The target is an ArnR1-like winged helix-turn-helix domain-containing protein from a Nitrososphaerota archaeon.

Target sequence: MKNRSRTDIIVAILDTAMGGSSKTKIMYDAYVSYAQLKEYLSILIAKGLLEPIEEENLYKTTKKGMKFTRLCHYAGGLIGPLQELRN

Starting minibinder: DDADERLIRVLRALLRIMRRALRRAIRSGDPRAVREIAELIELIAFVLMLEEEELEAEEEEEEEEEEED

Folding the sequences together gives this model.
């Protein structure tokens, strides 16, 4: 399935993890496989968008991660108005 | 397809604008602005990288040949 970009998947993960979420909850809510989740967790932690909460086995979106999701939503909004004008 | 290319062009333009804003913030000695703008640049660059990688992958999938008429 090629309906979601990697950006879309990352935003879904960060949205799910805003309050802290387990791997299992992220998989269900963001519709990602375990293999996909492992890859995305590694990238997001390295970029500082997501942080592990070690004692609880949870992952929580950082302040930087929240800014990333807002940026992605704004970028999508910029394209959306242009598409409407072309109708 | 056109929307993906437009997103990339918008992100590149934002990156240029933000780099200029960063230089101005550095010159004015505004450390909070420098930090905020630098973080935005990093985030824009990351989104751009993801979108460029996805577009490149789609082109490889659609085009088996490297040649064009």
């Amino acid at each position: 399935m090629k309906n979601r970009s990697r950006t879309d998947i990352i935003v879904a993960i960060l949205d799910t993890a805003m309050g802290g979420s387990s791997k299992t909850k992220i998989m269900y809510d963001a519709y990602v496989s375990y293999a996909q989740l492992k890859e995305y967790l590694s990238i997001l932690i390295a970029k500082g968008l997501l942080e592990p909460i070690e004692e609880e086995n949870l992952y929580k979106t950082t302040k930087k991660g929240m800014k990333f999701t807002r940026l992605c939503h704004y970028a999508g909004g910029l394209i959306g108005p242009l598409q409407e004008l072309r109708n | 397809d056109d929307a993906d290319e437009r997103l990339i062009r918008v992100l590149r333009a934002l990156l240029r604008i933000m780099r200029r804003a960063l230089r101005r913030a550095i010159r004015s000695g505004d450390p909070r602005a420098v930090r905020e703008i630098a973080e935005l640049i990093e985030l824009i660059a990351f989104v751009l990288m993801l979108e460029e990688e996805e577009l490149e992958a789609e082109e490889e999938e659609e085009e088996e040949e490297e040649e064009e008429d």

All structures and outcomes described here are predictions from a structural model, and none has been verified by experiment.

The first candidate, R6F+E36G+I44K+E58A, was computed to be strongly unfavorable, and the model could no longer place the binder reliably. In the starting design, binder E36 formed a salt bridge with target K67 and binder I44 lay against target L71, while binder R6 and E58 made little or no contact. Glycine cannot keep that bridge, and lysine would bring a positive charge to a hydrophobic contact. Either could have contributed, and the starting design remained the current lead.

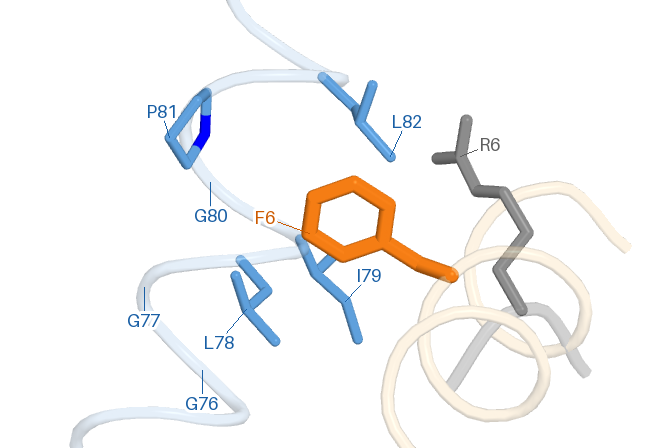
R6F laid onto the earlier pose near target L78, I79 and G80, with the old side chain in gray, the new one in orange and target residues in blue. Throughout, dashed lines are the polar contacts of just the one model drawn; the text goes by what most predictions agree on, which may be fewer bonds.

A3R, in the binder's first helix, was predicted to be helpful and became the current lead. The alanine had only grazed target I79, whereas the arginine rested against it, probably using the nonpolar stem of its long side chain. Binder V10 also gained contact with I79, although binder L50 lost touch with target R6.

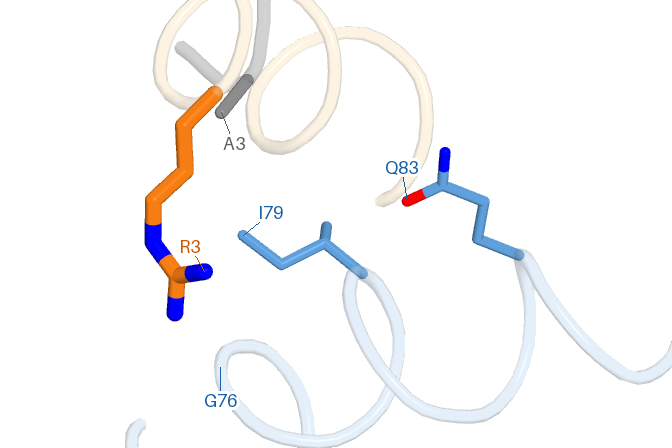
A3R with target G76, I79 and Q83.

For V10M+E39W, the predicted effect was strongly negative, with no dependable bound arrangement, and neither change was kept. Binder V10 had sat against target L78 and I79, and binder E39 had lain along target K64 while pairing with the charge of target K67. Tryptophan gives up that charge pair, and both replacements need more room, so lost attraction and crowding were each plausible.

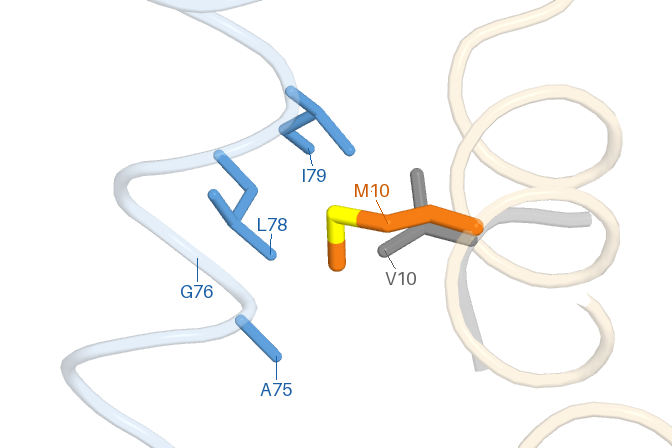
V10M laid onto the earlier pose beside target A75, L78 and I79.

L14R+L43V+F46Y+E51H was expected to hurt badly and was discarded, since the model could not settle on a complex. Binder L43 had contacted target K64, K67 and F68, and binder F46 had nestled among target I43, K47, L49 and F68. Shortening the former and adding a hydroxyl to the latter may have spoiled a close, largely nonpolar fit. However, the candidate also replaced binder E51, which hydrogen-bonded to target T7, and put a charge at binder position 14, near target Y74.

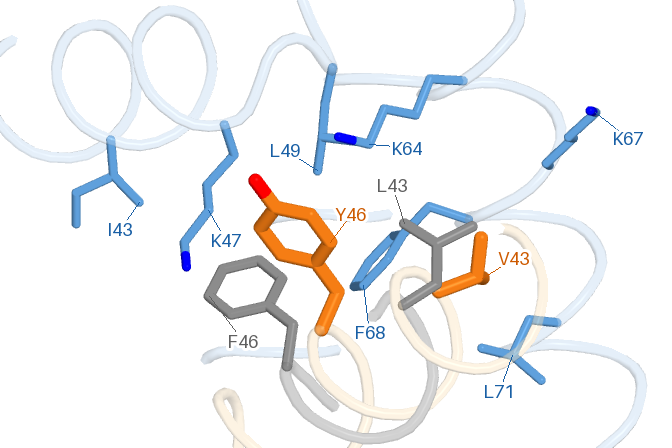
F46Y and L43V laid onto the earlier pose among target I43, K47, L49, K64, K67 and F68.

The combination L7M+I44M+L50D was predicted to be very harmful, again leaving the binder's position uncertain, and the current lead stood. All the replaced residues had made hydrophobic contacts: binder L7 with target A75 and I79, binder I44 with target L71, and binder L50 with target I10. The methionines preserved that character, so a short, charged aspartate facing I10 was the likeliest problem on chemical grounds.

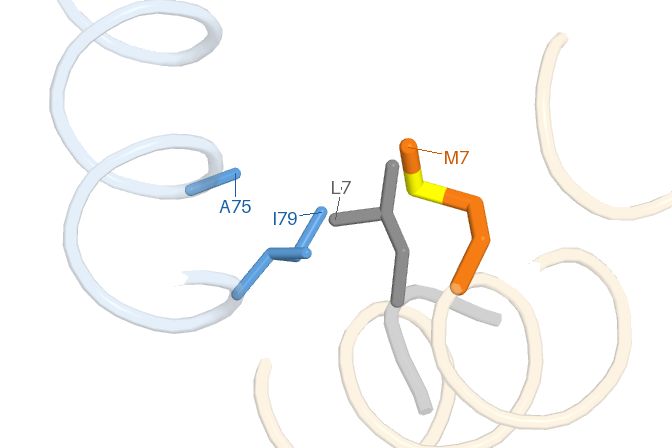
L7M next to target A75 and I79.

R6A+V47A+E54Q was computed to be favorable and became the current lead. At binder position 6, alanine sat against target I79 and Q83, where arginine had made only a glancing contact with I79. Binder A47 still reached target F68 despite being smaller. Binder Q54 kept the glutamate's contact with target S5 and its hydrogen bond to the backbone of target R6, and also leaned against R6.

Elsewhere, binder R3 gained a salt bridge with target D8, binder L50 regained target R6, and binder E51 fitted more closely against target T7. The smaller side chains may have let the helices settle better, though no change was tested separately.

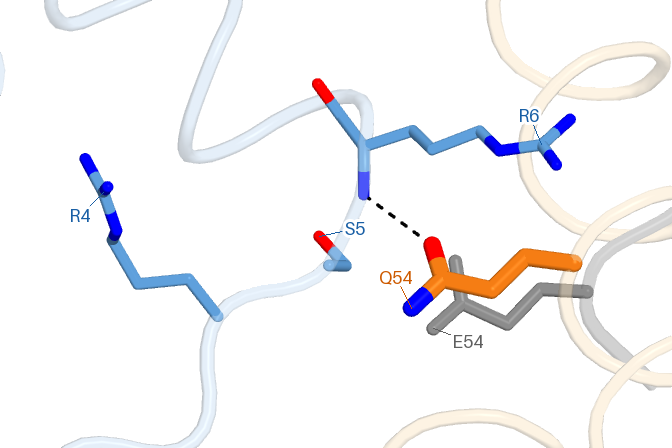
E54Q beside target R4, S5 and R6.

The predicted effect of L7M+E51Q+E63A+E64A was positive, and all four changes went into the current lead. Binder M7 covered target A75 and I79 as leucine had, so methionine could be accommodated there. Binder Q51 retained a hydrogen bond to target T7 but lost the glutamate's bonds to target S5 and the T7 backbone. Binder positions 63 and 64 had no stable target contact before or after. The bridge from binder R3 to target D8 and the contact between binder L50 and target R6 also disappeared. The contacts therefore did not explain the gain, although trimming the binder's heavy negative charge may have played a part.

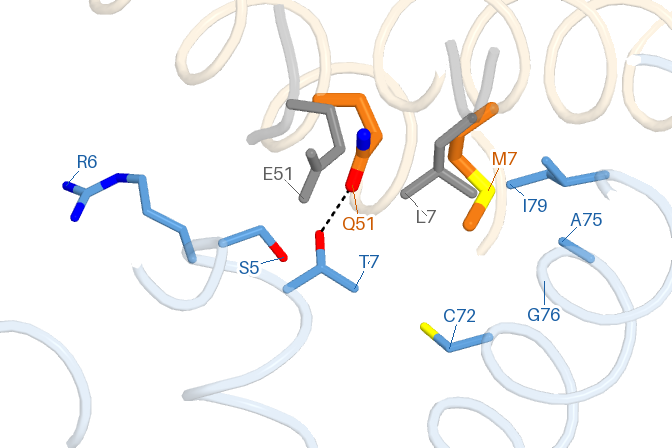
L7M and E51Q with target S5, T7, A75 and I79.

D2R+L50F was expected to hurt considerably and was not kept. Binder position 2 only brushed target Q83 with either side chain. Binder L50 had fitted against target T7 and I10, while the phenylalanine touched target R6, I10 and I43. Reaching new neighbors was evidently not enough. The rigid ring may have been too bulky, or the charge reversal near the start of the first helix may have been costly.

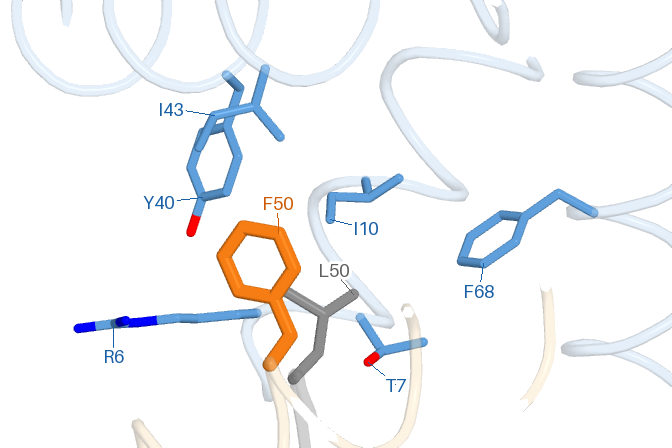
L50F among target R6, T7, I10 and I43.

D2N+V10P was computed to be highly unfavorable, leaving the current lead in place. Binder V10 had rested on target A75 and L78, but proline scarcely reached L78. Binder R3 lost target I79 and binder M7 lost target A75, which binder L11 picked up instead. Proline lacks the backbone NH that a helix needs, so a distorted first helix would fit this rearrangement. Binder position 2 merely traded a faint contact with target Q83 for one with target R86.

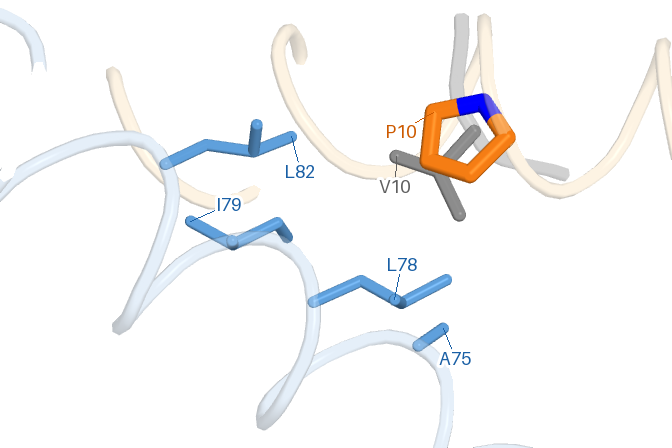
V10P facing target A75, L78, I79 and L82.

With R3N+D4R+Q51R+E58Q, the predicted effect was sharply negative, and the set was dropped. Binder N3 kept the contact with target I79 and added a hydrogen bond to target Q83, while binder positions 4 and 58 remained without steady partners. The clearest loss was at binder position 51, where glutamine had hydrogen-bonded to target T7 and arginine only skimmed target S5, T7 and D8. It may have been too long to make the same bond.

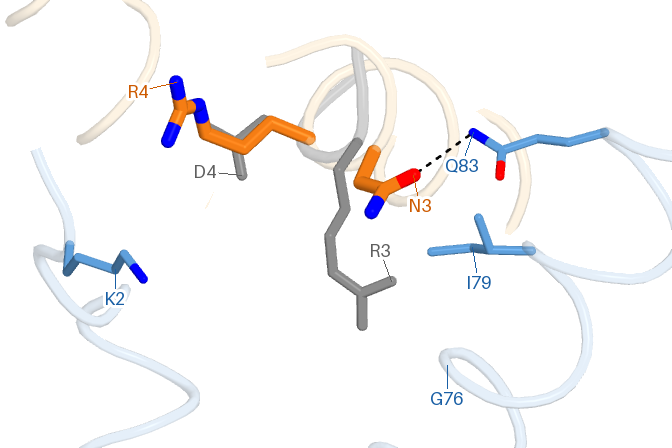
R3N and D4R near target K2, G76, I79 and Q83.

D1R+L43V+I44V was predicted to be very harmful and was set aside. Binder V43 still touched target K64 and F68 but no longer reached target K67. Binder V44 stayed on target L71, joined by binder L11, and binder position 1 lost a marginal contact with target K2. In the first helix, binder A6 lost target I79 and binder V10 lost target A75. Valine is shorter than leucine and less suited to helices, so the change at position 43 may have unsettled the fit, though it was not isolated.

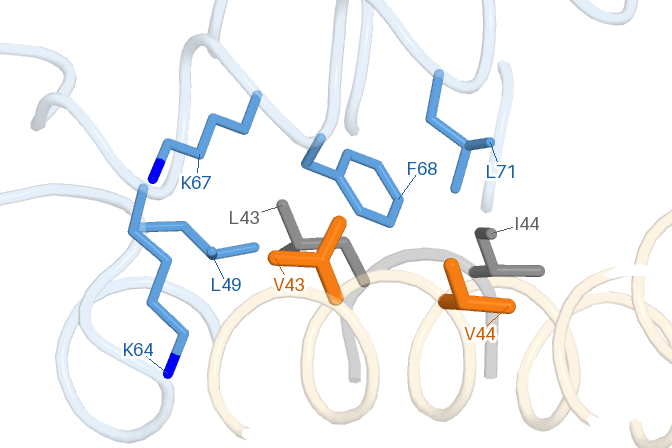
L43V and I44V with target K64, K67, F68 and L71.

D4N+A47P+L50H+E58R was also expected to hurt severely, yielding no trustworthy complex, and the current lead was retained. Binder A47 had touched target F68, and binder L50 had touched target T7 and I10. A proline within the second helix and a polar ring about a turn later could both have disrupted this surface. Binder positions 4 and 58 had offered no stable contacts to lose.

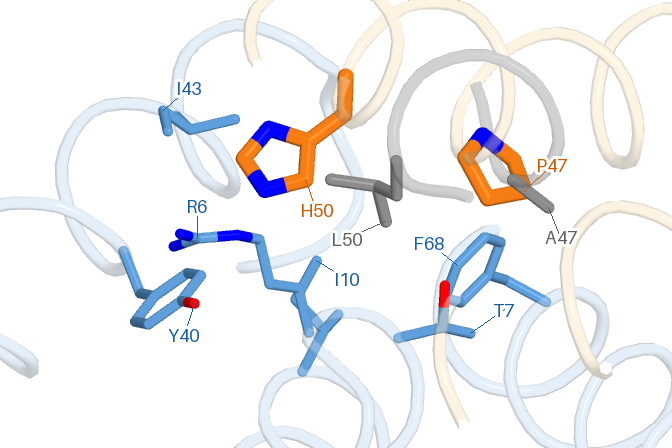
L50H and A47P near target T7, I10, I43 and F68.

R3Y+D4Y+L43Q+I44T was computed to be strongly unfavorable and was not carried forward. Binder Y3 kept target I79, and binder Y4 gained target S5. Binder Q43 stayed on target F68 and hydrogen-bonded to the backbone of target K64, but gave up leucine's nonpolar contacts with K64 and K67. Binder T44 hardly reached target L71, binder F46 lost target I10, and binder R9 came near the like-charged target R86. The new contacts apparently could not make up for these shifts.

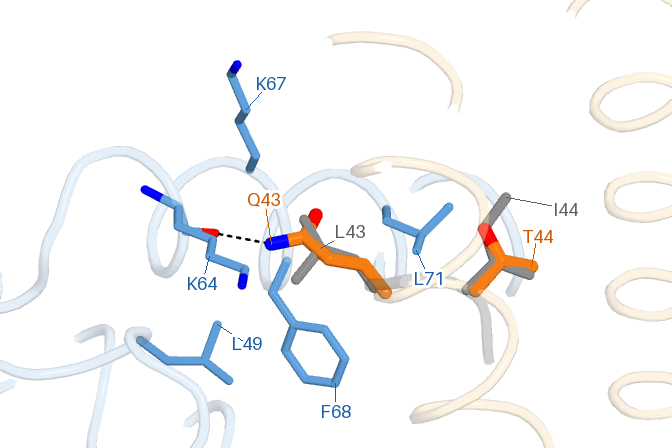
L43Q and I44T beside target K64, K67, F68 and L71.

On its own, M7H was predicted to be harmful, so methionine stayed. It had spanned target A75 and I79, whereas histidine touched only I79, and binder R3 lost its own contact with that residue. Since both leucine and methionine had covered this patch, the likely explanation was that it suited a flexible hydrophobic side chain better than a rigid, polar ring.

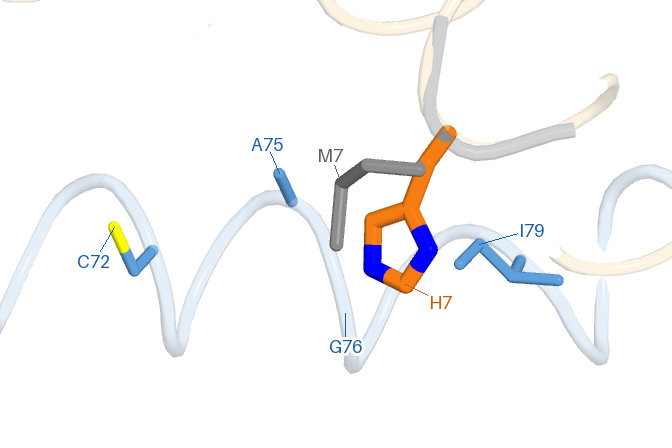
M7H facing target C72, A75, G76 and I79.

L50M+E53Y was predicted to be harmless but brought no gain, so it was not adopted. Binder M50 kept target I10 and exchanged target T7 for target R6. Binder Y53 lay against that arginine, replacing the glutamate's salt bridge. Binder F46 also gained target L44, while binder R9 approached target R86. The bridge thus seemed replaceable in this setting, and methionine appeared to be an adequate hydrophobic substitute at position 50.

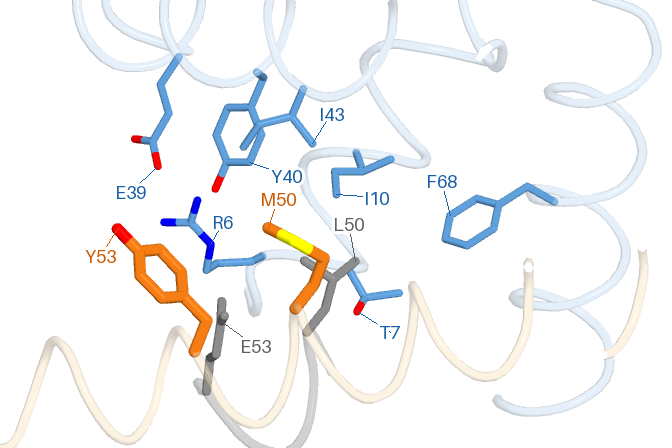
L50M and E53Y with target R6, T7, I10 and I43.

D4T+L40M was expected to help and became the current lead. Binder L40 had made no lasting contact, but the longer, unbranched methionine reached target L71, adding a hydrophobic contact beside that of binder I44. Binder position 4 had no steady partner with either residue. The new contact was the more visible explanation, though removing the aspartate's charge could also have contributed.

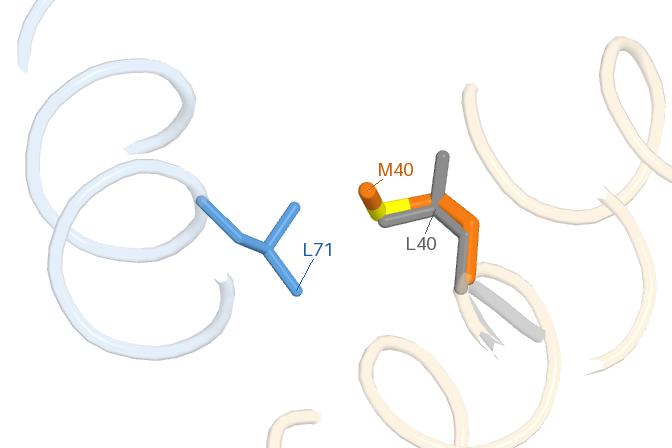
L40M beside target L71.

I44T alone was computed to be about neutral, and the current lead kept its isoleucine. Threonine made only slight contact with target L71, and binder R9 moved close to target R86. Close hydrophobic contact from position 44 therefore seemed dispensable here, possibly because binder M40 now covered L71 as well.

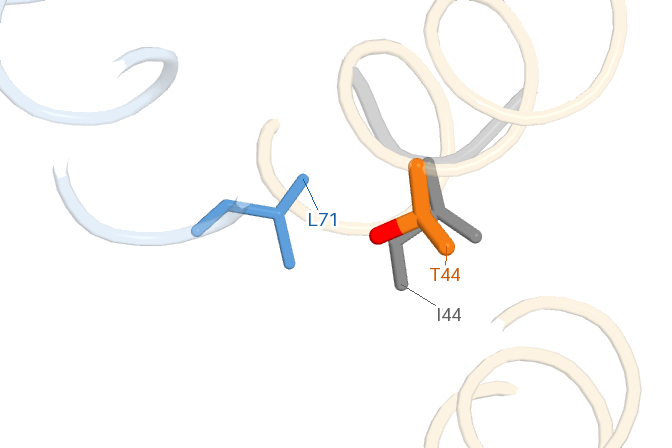
I44T next to target L71.

For R19K+I44T, the predicted effect was again negligible, and neither change was taken up. Binder T44 showed the same loosened contact with target L71, and binder R9 again neared target R86. Binder position 19, in the first helix, kept its positive charge and had no stable target contact either way, consistent with the lysine making little difference.

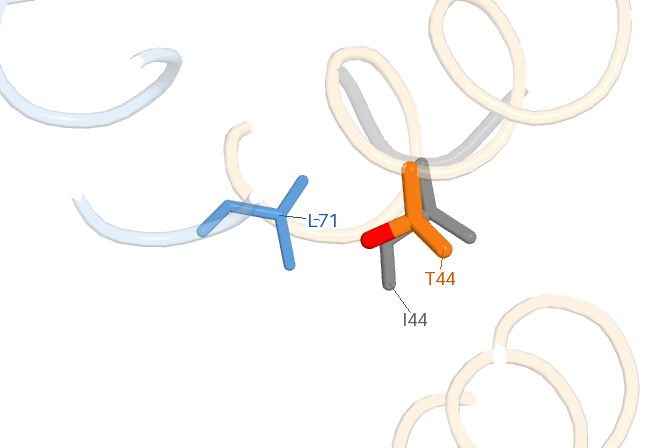
I44T with target L71 in the R19K+I44T candidate.

L22F was expected neither to help nor to hurt, and the current lead was unchanged. Neither side chain at this position in the binder's first helix made steady contact with the target. Binder V10 gained target L82 and binder R9 approached target R86, with no apparent net effect.

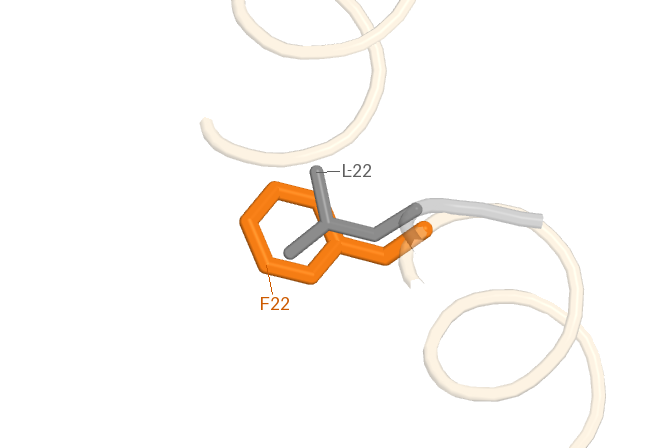
L22F, with no target residue close enough to be drawn.

The best design overall was the one produced by D4T+L40M. It carried A3R+D4T+R6A+L7M+L40M+V47A+E51Q+E54Q+E63A+E64A, was computed to be far more favorable than the start, and had a confidently predicted interface.

Final sequence: DDRTEAMIRVLRALLRIMRRALRRAIRSGDPRAVREIAEMIELIAFALMLQEEQLEAEEEEEAAEEEED

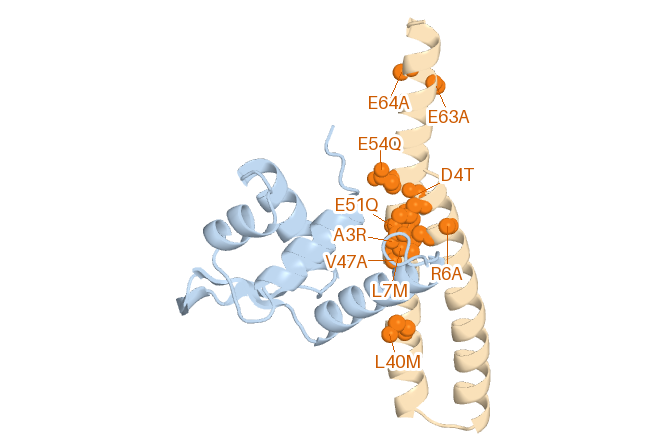
The whole final complex, with the target in pale blue, the binder in pale orange and side chains that differ from the start as orange spheres.

Taken together, the predictions favored a largely hydrophobic face spread across both binder helices. On the first, binder R3, A6, M7 and V10 gathered around target I79, with M7 and V10 also covering target A75, and binder L14 meeting target Y74. The directly tested preferences were a long side chain over alanine at position 3 and methionine over histidine at position 7.

On the second helix, the favored arrangement placed binder L43 against target K64, K67 and F68, and binder F46 among target I10, I43, K47, L49 and F68. Alanine sufficed at binder position 47, and leucine or methionine at position 50 suited target I10. Binder M40 and I44 shared target L71, with position 44 tolerating threonine in that setting. Polar residues lined the edges: binder E39 and E42 paired with target K67 and K64 respectively, binder Q51 hydrogen-bonded to target T7, binder Q54 lay against target S5, and binder E53 made an apparently replaceable bridge to target R6.

The predictions argued against prolines in the contacting helices, shorter or polar residues at binder position 43, charged or ring-bearing residues at position 50, and positively charged arginine at position 51. Those warnings all came from combined changes, so they were less certain than the single-change results.